# A helical minibinder against a Colletotrichum membrane protein

The starting design is a 94-residue minibinder that lays two helices against an integral membrane protein from Colletotrichum. All structures and binding outcomes described here come from computation, and none has been measured.

Target sequence: MLGRIFLTLDGVMLLFGAYLADWNETHIYNPRWPPHAKFHNAQTMTLSLILGVATLFFTWRSNASAQMAKDSLRTAGFLGSIYWAAGLASALYPGTSGLDPEFGGPGFPQKHLFTAAIGLALTGSYLEGGF

Starting design: GVLAKVLAAAAVIKVLKIFIKILEKQLKKAKATIAYKKKNGAPHVENTIKDAESIKFQLRVIKAALKATKKLLKALEKEYRRLYRANGGKPPPP

Backbone model:
């Protein structure tokens, strides 16, 4: 029960969170960003939406067996984690920063949210799927 | 079970309300920025207008999702009460 609630909250964050954070003048409407950077930002927002849909689907789909149910919740945990993990991995690439200078950068304060979201998804899967 | 769906829907409603509050604050800020740029002849007011329009669209979508989730919660609570009565006035199995 609790694990499905955790996965649902993570899925909703994936569904809406990227657009709430990035569909504004700090990202997609930022006049300092070249069009191709905005294209990849749009790709990132769309991927978060897709992973949110996929996470919610595997969290709540009907399962014909206990093994299928376990596989569904493991899959939800995985799909619900990879957006946030990719966000953490972004800091390992040269020339990147979690914040532009005009917003207080360089820095990466969102790493705490990304880590917490991974924890939410994996704990949710663990509680339901029995890792 | 039905109880898990009830609790999940209730939790989603709370998160969607938080998202609405965030977007309403962002819209108020965007409207103030538009007014400032128009008064002072500042550049790029059209970007802030696009920002405000995207926020309005997101608010429409999330408010619709909130309304749909509230309807779902009501239906799930009705089904849970039905199962509760069918189980002798005791919580049904998970």
């Amino acid at each position: 029960m609790l694990g499905r609630i955790f996965l649902t909250l993570d899925g909703v964050m994936l569904l809406f969170g990227a657009y709430l954070a990035d569909w504004n003048e700090t990202h997609i409407y930022n006049p300092r960003w070249p069009p191709h950077a905005k294209f990849h930002n749009a790709q990132t927002m769309t991927l978060s939406l897709i992973l949110g849909v996929a996470t919610l689907f595997f969290t709540w789909r009907s399962n014909a067996s206990a093994q299928m149910a376990k596989d569904s919740l493991r899959t939800a945990g995985f799909l619900g984690s990879i957006y946030w993990a990719a966000g953490l991995a972004s800091a390992l690439y040269p020339g990147t920063s979690g914040l532009d200078p005009e917003f207080g950068g360089p820095g990466f304060p969102q790493k705490h949210l990304f880590t917490a979201a991974i924890g939410l998804a994996l704990t949710g899967s663990y509680l339901e799927g029995g890792f | 079970g039905v109880l898990a769906k009830v609790l999940a829907a209730a939790a989603v409603i709370k998160v969607l309300k938080i998202f609405i509050k965030i977007l309403e604050k962002q819209l108020k800020k965007a409207k103030a920025t538009i007014a400032y740029k128009k008064k002072n002849g500042a550049p790029h007011v059209e970007n802030t207008i696009k920002d405000a329009e995207s926020i309005k669209f997101q608010l429409r979508v999330i408010k619709a999702a909130l309304k749909a989730t509230k309807k779902l919660l009501k239906a799930l609570e009705k089904e849970y009460r039905r199962l509760y009565r069918a189980n002798g006035g005791k919580p049904p199995p998970p």

Target residues are always labelled as such, and all others belong to the binder. Helix 1 follows a largely hydrophobic strip. L3, A4 and L7 gather around target M1, K5 and A8 lean on target W60, and V12 meets the target's own V12. Further along, L16, F19, I22 and L23 cover target F16 and L20.

Helix 2 makes more polar contacts. S54 and Q58 hydrogen-bond to the backbone of target W23 and L20, respectively. K50 rests against target Y29, and D51 sits beside target N24 and E25.

Each round is compared with the reference, meaning the best design so far, which is initially the starting design.

## The central face of the two helices

Round 1 combines V15W/K50I and ranks far worse. V15 only grazes target L9 and V12 in the reference, and K50 lies against target Y29. The variant cannot be placed reliably on the target, so there are no new contacts to read. Tryptophan may be too big for the space beside the target helix, but this round does not separate the two swaps.

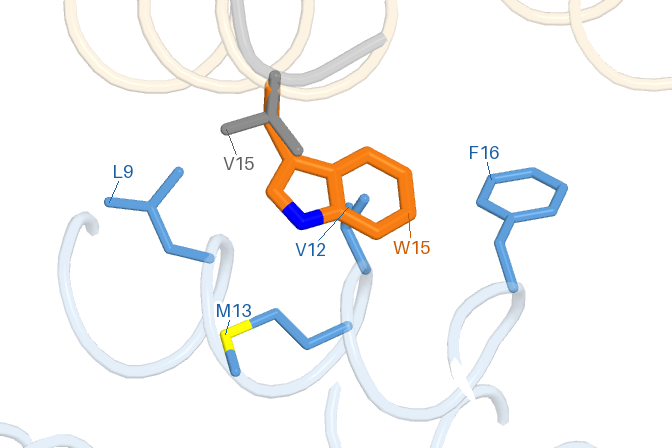
V15W overlaid on the reference pose near target L9, V12, M13 and F16, with the old side chain gray, the new one orange and target residues blue. Throughout, dashed lines are the polar contacts of just the one model drawn; a bond that most other predictions lack is treated as absent in the text.

With F19L/S54F in round 2, predicted affinity is much lower. F19 normally spans target F16 and L20, while S54 bonds to the backbone of target W23. Leucine offers less surface than the aromatic ring, and phenylalanine has no hydroxyl to stand in for serine's. Either change could explain why no dependable binding arrangement emerges.

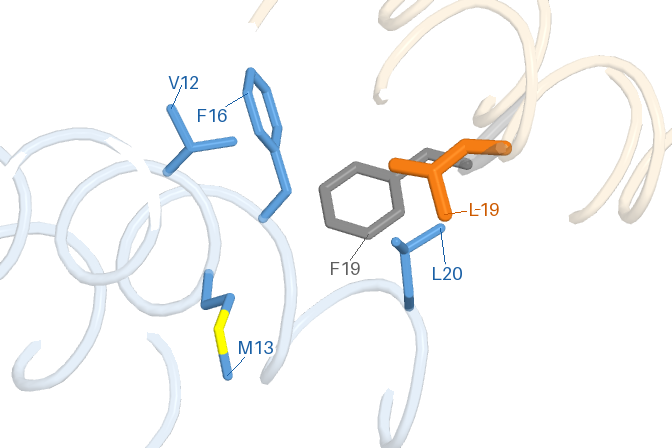
F19L beside target V12, M13, F16 and L20.

Round 3, A11Y/I22F, is predicted to destabilize the complex severely. Both positions are on helix 1, where A11 lightly brushes target I5 and L9, and I22 sits against target L20. The variant's placement is uncertain. Two added rings may hold the helix away from the target, since a light contact does not necessarily mean spare room.

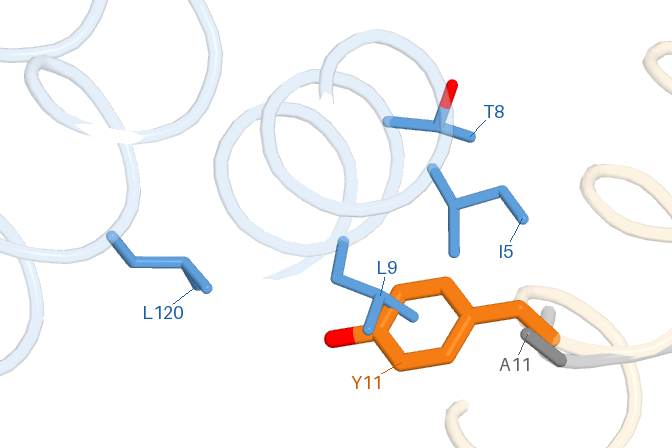
A11Y superimposed on the reference pose, with target I5, T8, L9 and L120.

V12A/I62F, in round 4, ranks far below the reference. The original V12 meets target V12, and I62 on helix 2 meets target F16. One swap trims a hydrophobic side chain and the other enlarges one, so a gap and a clash are both plausible. Without a trustworthy model of the complex, I can't choose between them.

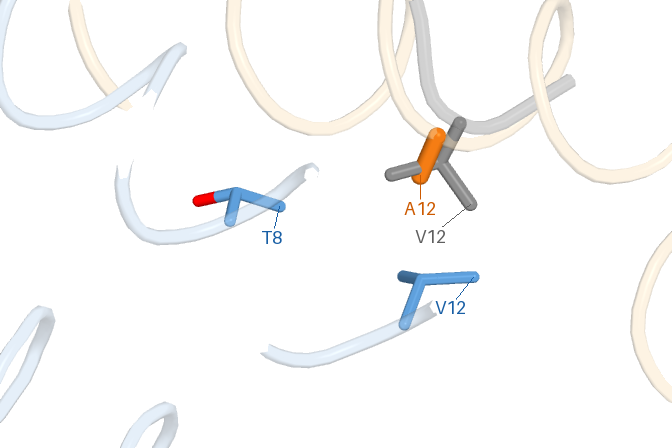
V12A opposite target T8 and V12.

Round 5 brings T48H/S54W, and predicted affinity is far lower. T48 starts at the fringe of target E25, and S54 is tucked against target W23. The variant has no well-defined bound position. Both pairs that put an aromatic residue at 54 fare badly, which suggests a need for something small and polar there, although each includes a second swap.

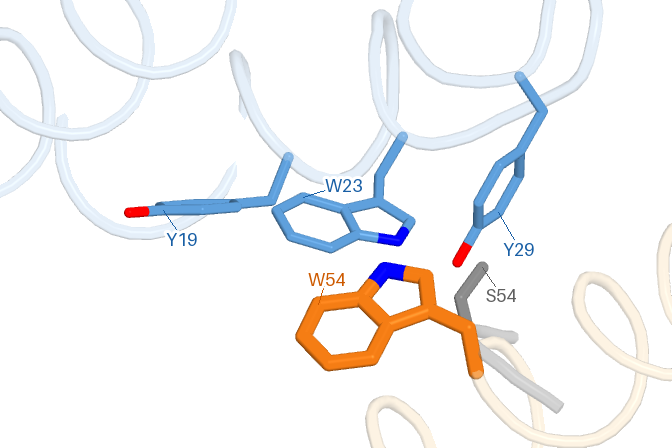
S54W among target Y19, W23 and Y29.

## Around target Y29, W60 and Y19

Round 6 is the single swap K50R, which ranks worse. Arginine lies against target Y29 just as lysine does, and it keeps the positive charge. The contacts do not explain the difference.

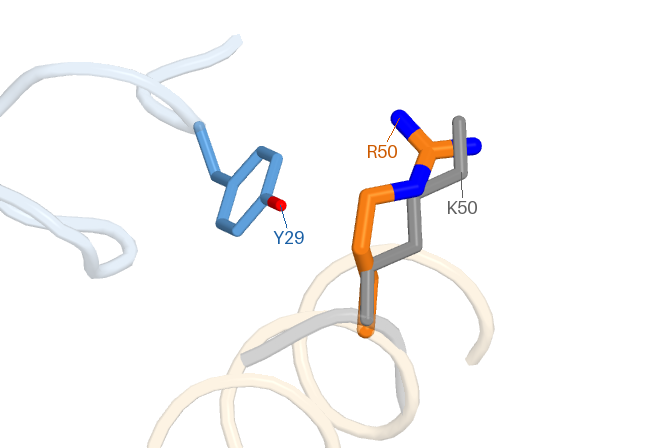
K50R next to target Y29.

In round 7, L3Y/K5L is predicted to destabilize the complex greatly. L3 touches target M1 in the reference and K5 lies along target W60, but the variant gives no reliable contacts to compare. Lysine's long hydrocarbon stem can cover an aromatic ring, so a branched leucine need not be an upgrade. The bulkier tyrosine could equally be responsible.

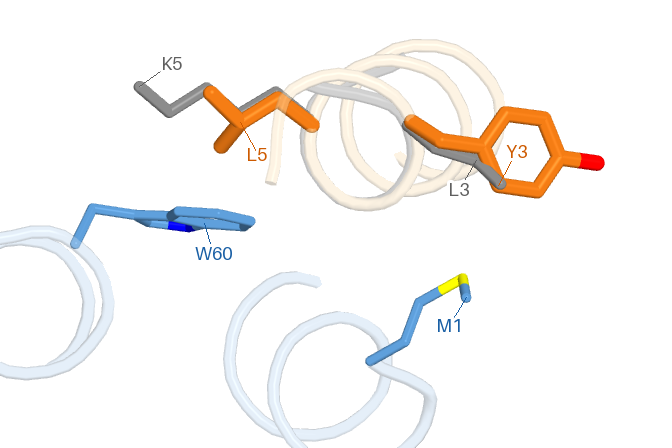
L3Y/K5L overlaid on the reference pose, with target M1 and W60.

Q58I stands alone in round 8, and predicted affinity is much lower. Q58 both contacts target Y19 and hydrogen-bonds to the backbone of target L20. With isoleucine, the binder has no convincing placement. My inference is that the site suits glutamine's reach and polar tip, which a shorter, branched hydrocarbon cannot supply. The starting design is still the reference.

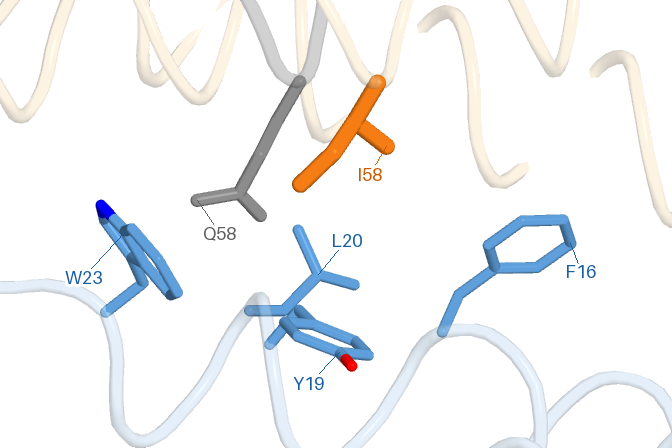
Q58I with target F16, Y19, L20 and W23.

## Along helix 1

Round 9 introduces Q26K/T33K and ranks far better. Q26 hardly reaches target L20, whereas K26 hydrogen-bonds to its backbone. T33 has no consistent partner, whereas K33 forms a salt bridge with target E25. The long, positive side chains appear to extend the interface toward the target's loop, though this round cannot divide the credit. Both swaps carry forward into the new reference.

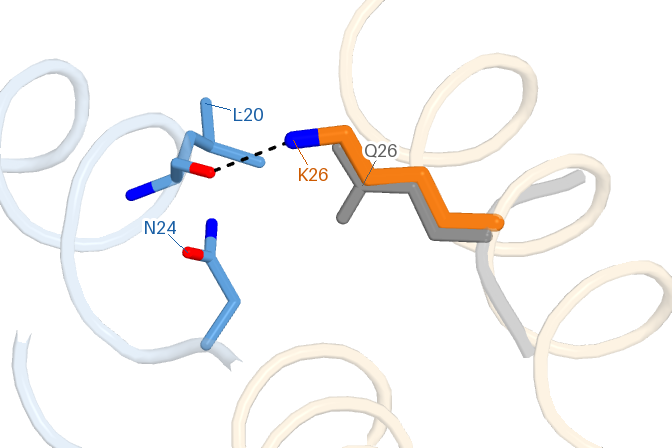
Q26K near target L20 and N24.

Predicted affinity is far lower with A4W/L23V in round 10. A4 contacts target M1 and W60, while W4 spreads over target M1, L2 and I5. Meanwhile, L3 loses target M1, and L7 loses target M1 and I5, as though the tryptophan displaces its own neighbours. The shorter V23 also keeps only a glancing contact with target L20. Either loss could matter, and neither swap is kept.

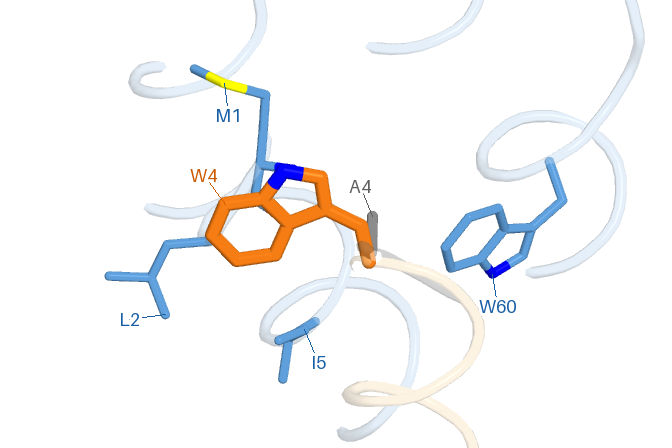
A4W with target M1, L2, I5 and W60.

Round 11 reverses a charge with K33E, which is predicted to destabilize the complex strongly. The salt bridge to target E25 disappears, and E33 finds no lasting partner. H44 also loses contact with target P31, as do F57 and Q58 with target W23. This single swap supports a real role for K33 in the model: its attraction to target E25 probably helps hold the whole region in place.

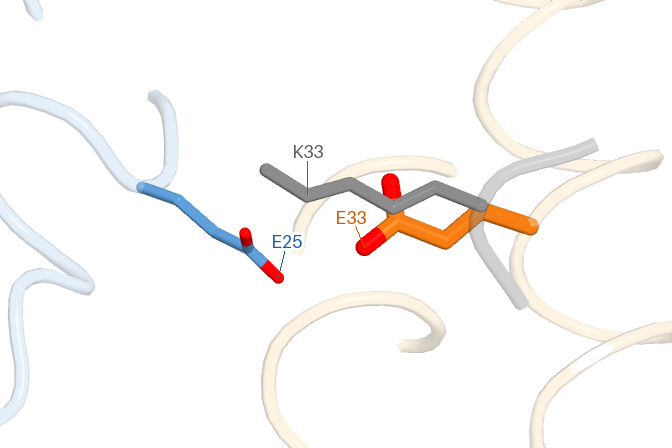
K33E and target E25.

## Helix 2 and the edges of the interface

Y80E, in round 12, leaves the ranking essentially unchanged. Position 80 is far along helix 2, where neither tyrosine nor glutamate engages the target, which likely explains the tolerance. The reference keeps Y80.

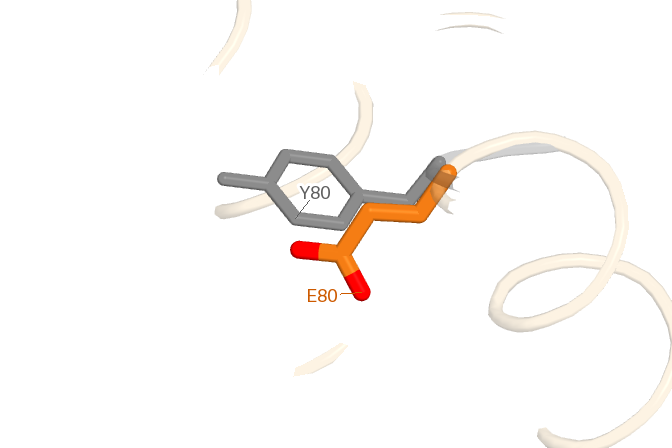
Y80E, with no target residue near enough to show.

Round 13 tries T48K, and predicted affinity is lower. In the current reference, T48 nestles against target E25 and hydrogen-bonds to it through both side chain and backbone. K48 stays in contact but trades those bonds for a salt bridge. K37 loses its own bridge to target E25, and D51 loses contact with that residue. The new charge pair seems to cost more than it adds at an already occupied site.

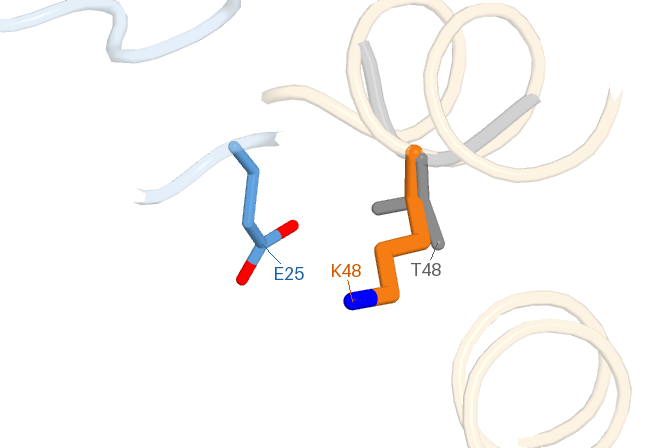
T48K beside target E25.

The L3K/K50I pair of round 14 ranks worse. K3 still touches target M1, and I50 still touches target Y29, so the contacts offer no clear explanation. Putting a charge beside a nonpolar methionine may be unfavourable, but isoleucine at 50 could also contribute.

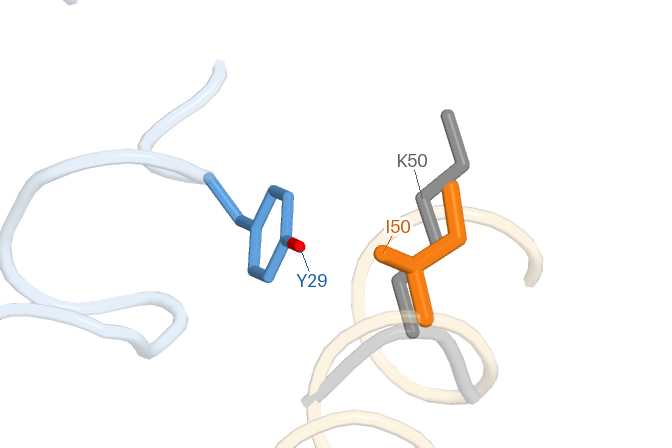
K50I against target Y29.

Round 15 pairs A4I/Q58G and is predicted to destabilize the complex markedly. In the reference, A4 fits against target M1 and W60, and Q58 against target Y19 and W23. The variant's bound arrangement is unresolved. Glycine removes the side chain and tends to loosen a helix, while isoleucine adds bulk at a possibly tight spot. Both readings agree with earlier rounds at these positions.

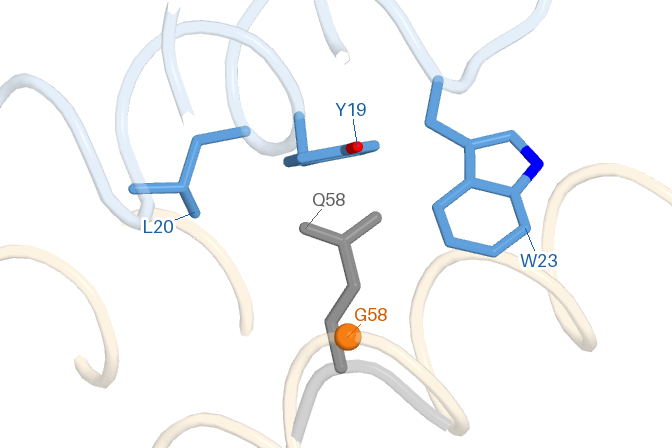
Q58G superimposed on the reference pose, with target Y19, L20 and W23.

With K50M in round 16, predicted affinity is about the same. Methionine preserves the contact with target Y29, and N47 gains a hydrogen bond to that residue's backbone without evident benefit. Taken with the arginine result, this hints that a slim, flexible chain matters more than charge at 50. K50 stays in the reference.

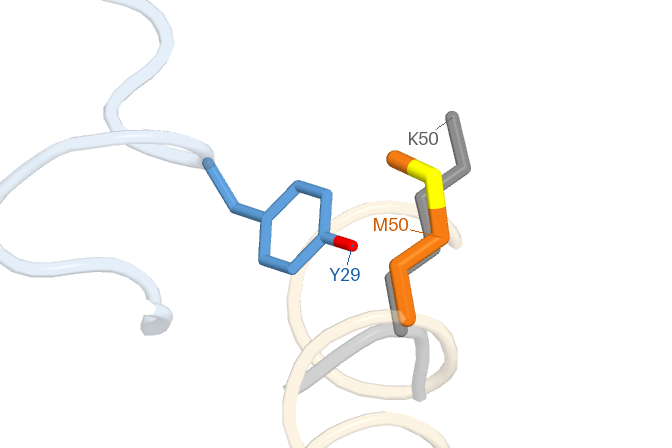
K50M alongside target Y29.

Round 17 makes the swap D51S, which ranks better. D51 contacts target N24 and E25, putting two negative charges close together. Serine keeps both contacts, removes that charge and hydrogen-bonds to the backbone of target E25. Relief of repulsion and the new bond are plausible reasons for the gain.

Nearby, N47 gains a bond to the backbone of target Y29 and a contact with target P31, and Q58 bonds to the backbone of target W23. K26 loses its bond to target L20, so that bond looks dispensable. D51S joins the reference.

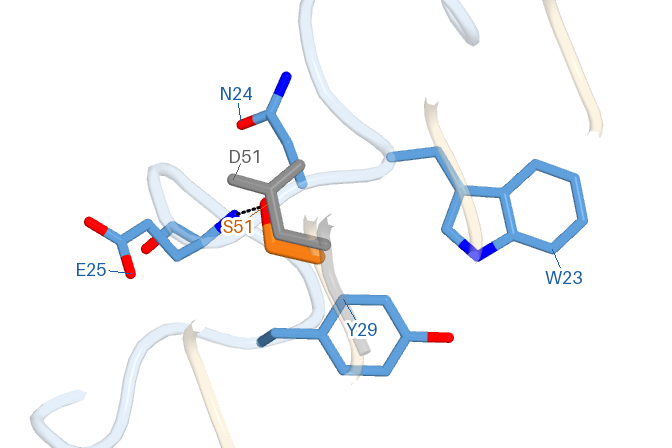
D51S with target W23, N24, E25 and Y29.

In round 18, A8K/K37Y gives much lower predicted affinity. A8 sits against target T8 and W60. K8 keeps those contacts and adds target I5 and R4, but this brings its positive charge close to the arginine's. Y37 gives up the faint contact K37 has with target E25, and N47 loses its links to target Y29 and P31. Repulsion or crowding at 8 is a reasonable suspect, though the swap at 37 cannot be cleared. Neither is kept.

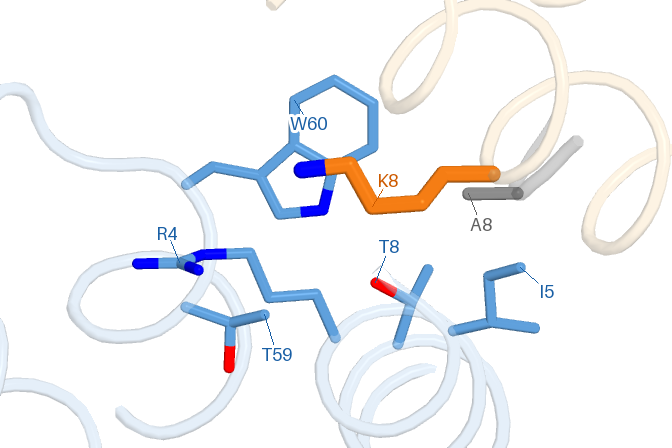
A8K among target R4, I5, T8, T59 and W60.

## The whole interface

The best design overall is the round 17 variant, carrying Q26K/T33K/D51S. It ranks far better than the starting design, and its interface is predicted with confidence.

Final design: GVLAKVLAAAAVIKVLKIFIKILEKKLKKAKAKIAYKKKNGAPHVENTIKSAESIKFQLRVIKAALKATKKLLKALEKEYRRLYRANGGKPPPP

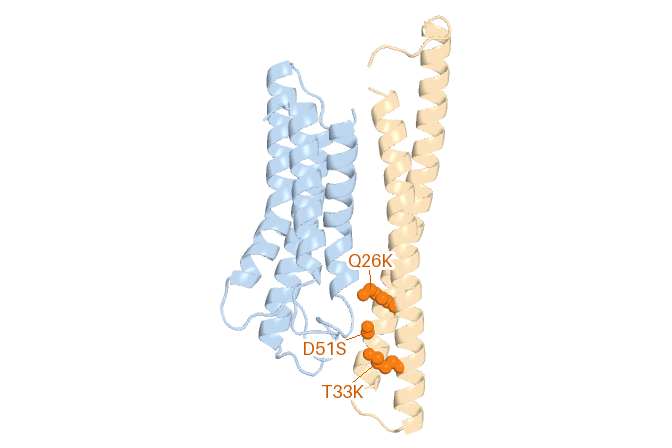
The final complex, with the target pale blue, the binder pale orange and the Q26K/T33K/D51S side chains as orange spheres.

Along the target's hydrophobic strip, the predictions favor a closely fitted nonpolar face. That means small residues at 4, 8 and 11, leucines at 3 and 7 around target M1, and valine at 12. L16, F19, I22, L23 and I62 cover target F16 and L20. The evidence here comes from contacts and paired swaps, so it supports the overall pattern more firmly than any one position.

Around the target's loop, they favor specific polar partners. Target E25 is best met by a positive K33, a hydrogen-bonding T48 and a small, neutral S51. S54 and Q58 bond to the target backbone, and position 50 accepts lysine or methionine against target Y29.

The changes to avoid, going by these predictions, are negative charge near target E25, positive charge near target R4, extra bulk at the small contact positions and loss of glutamine at 58. A new contact should also be weighed against what its neighbours lose in making room for it.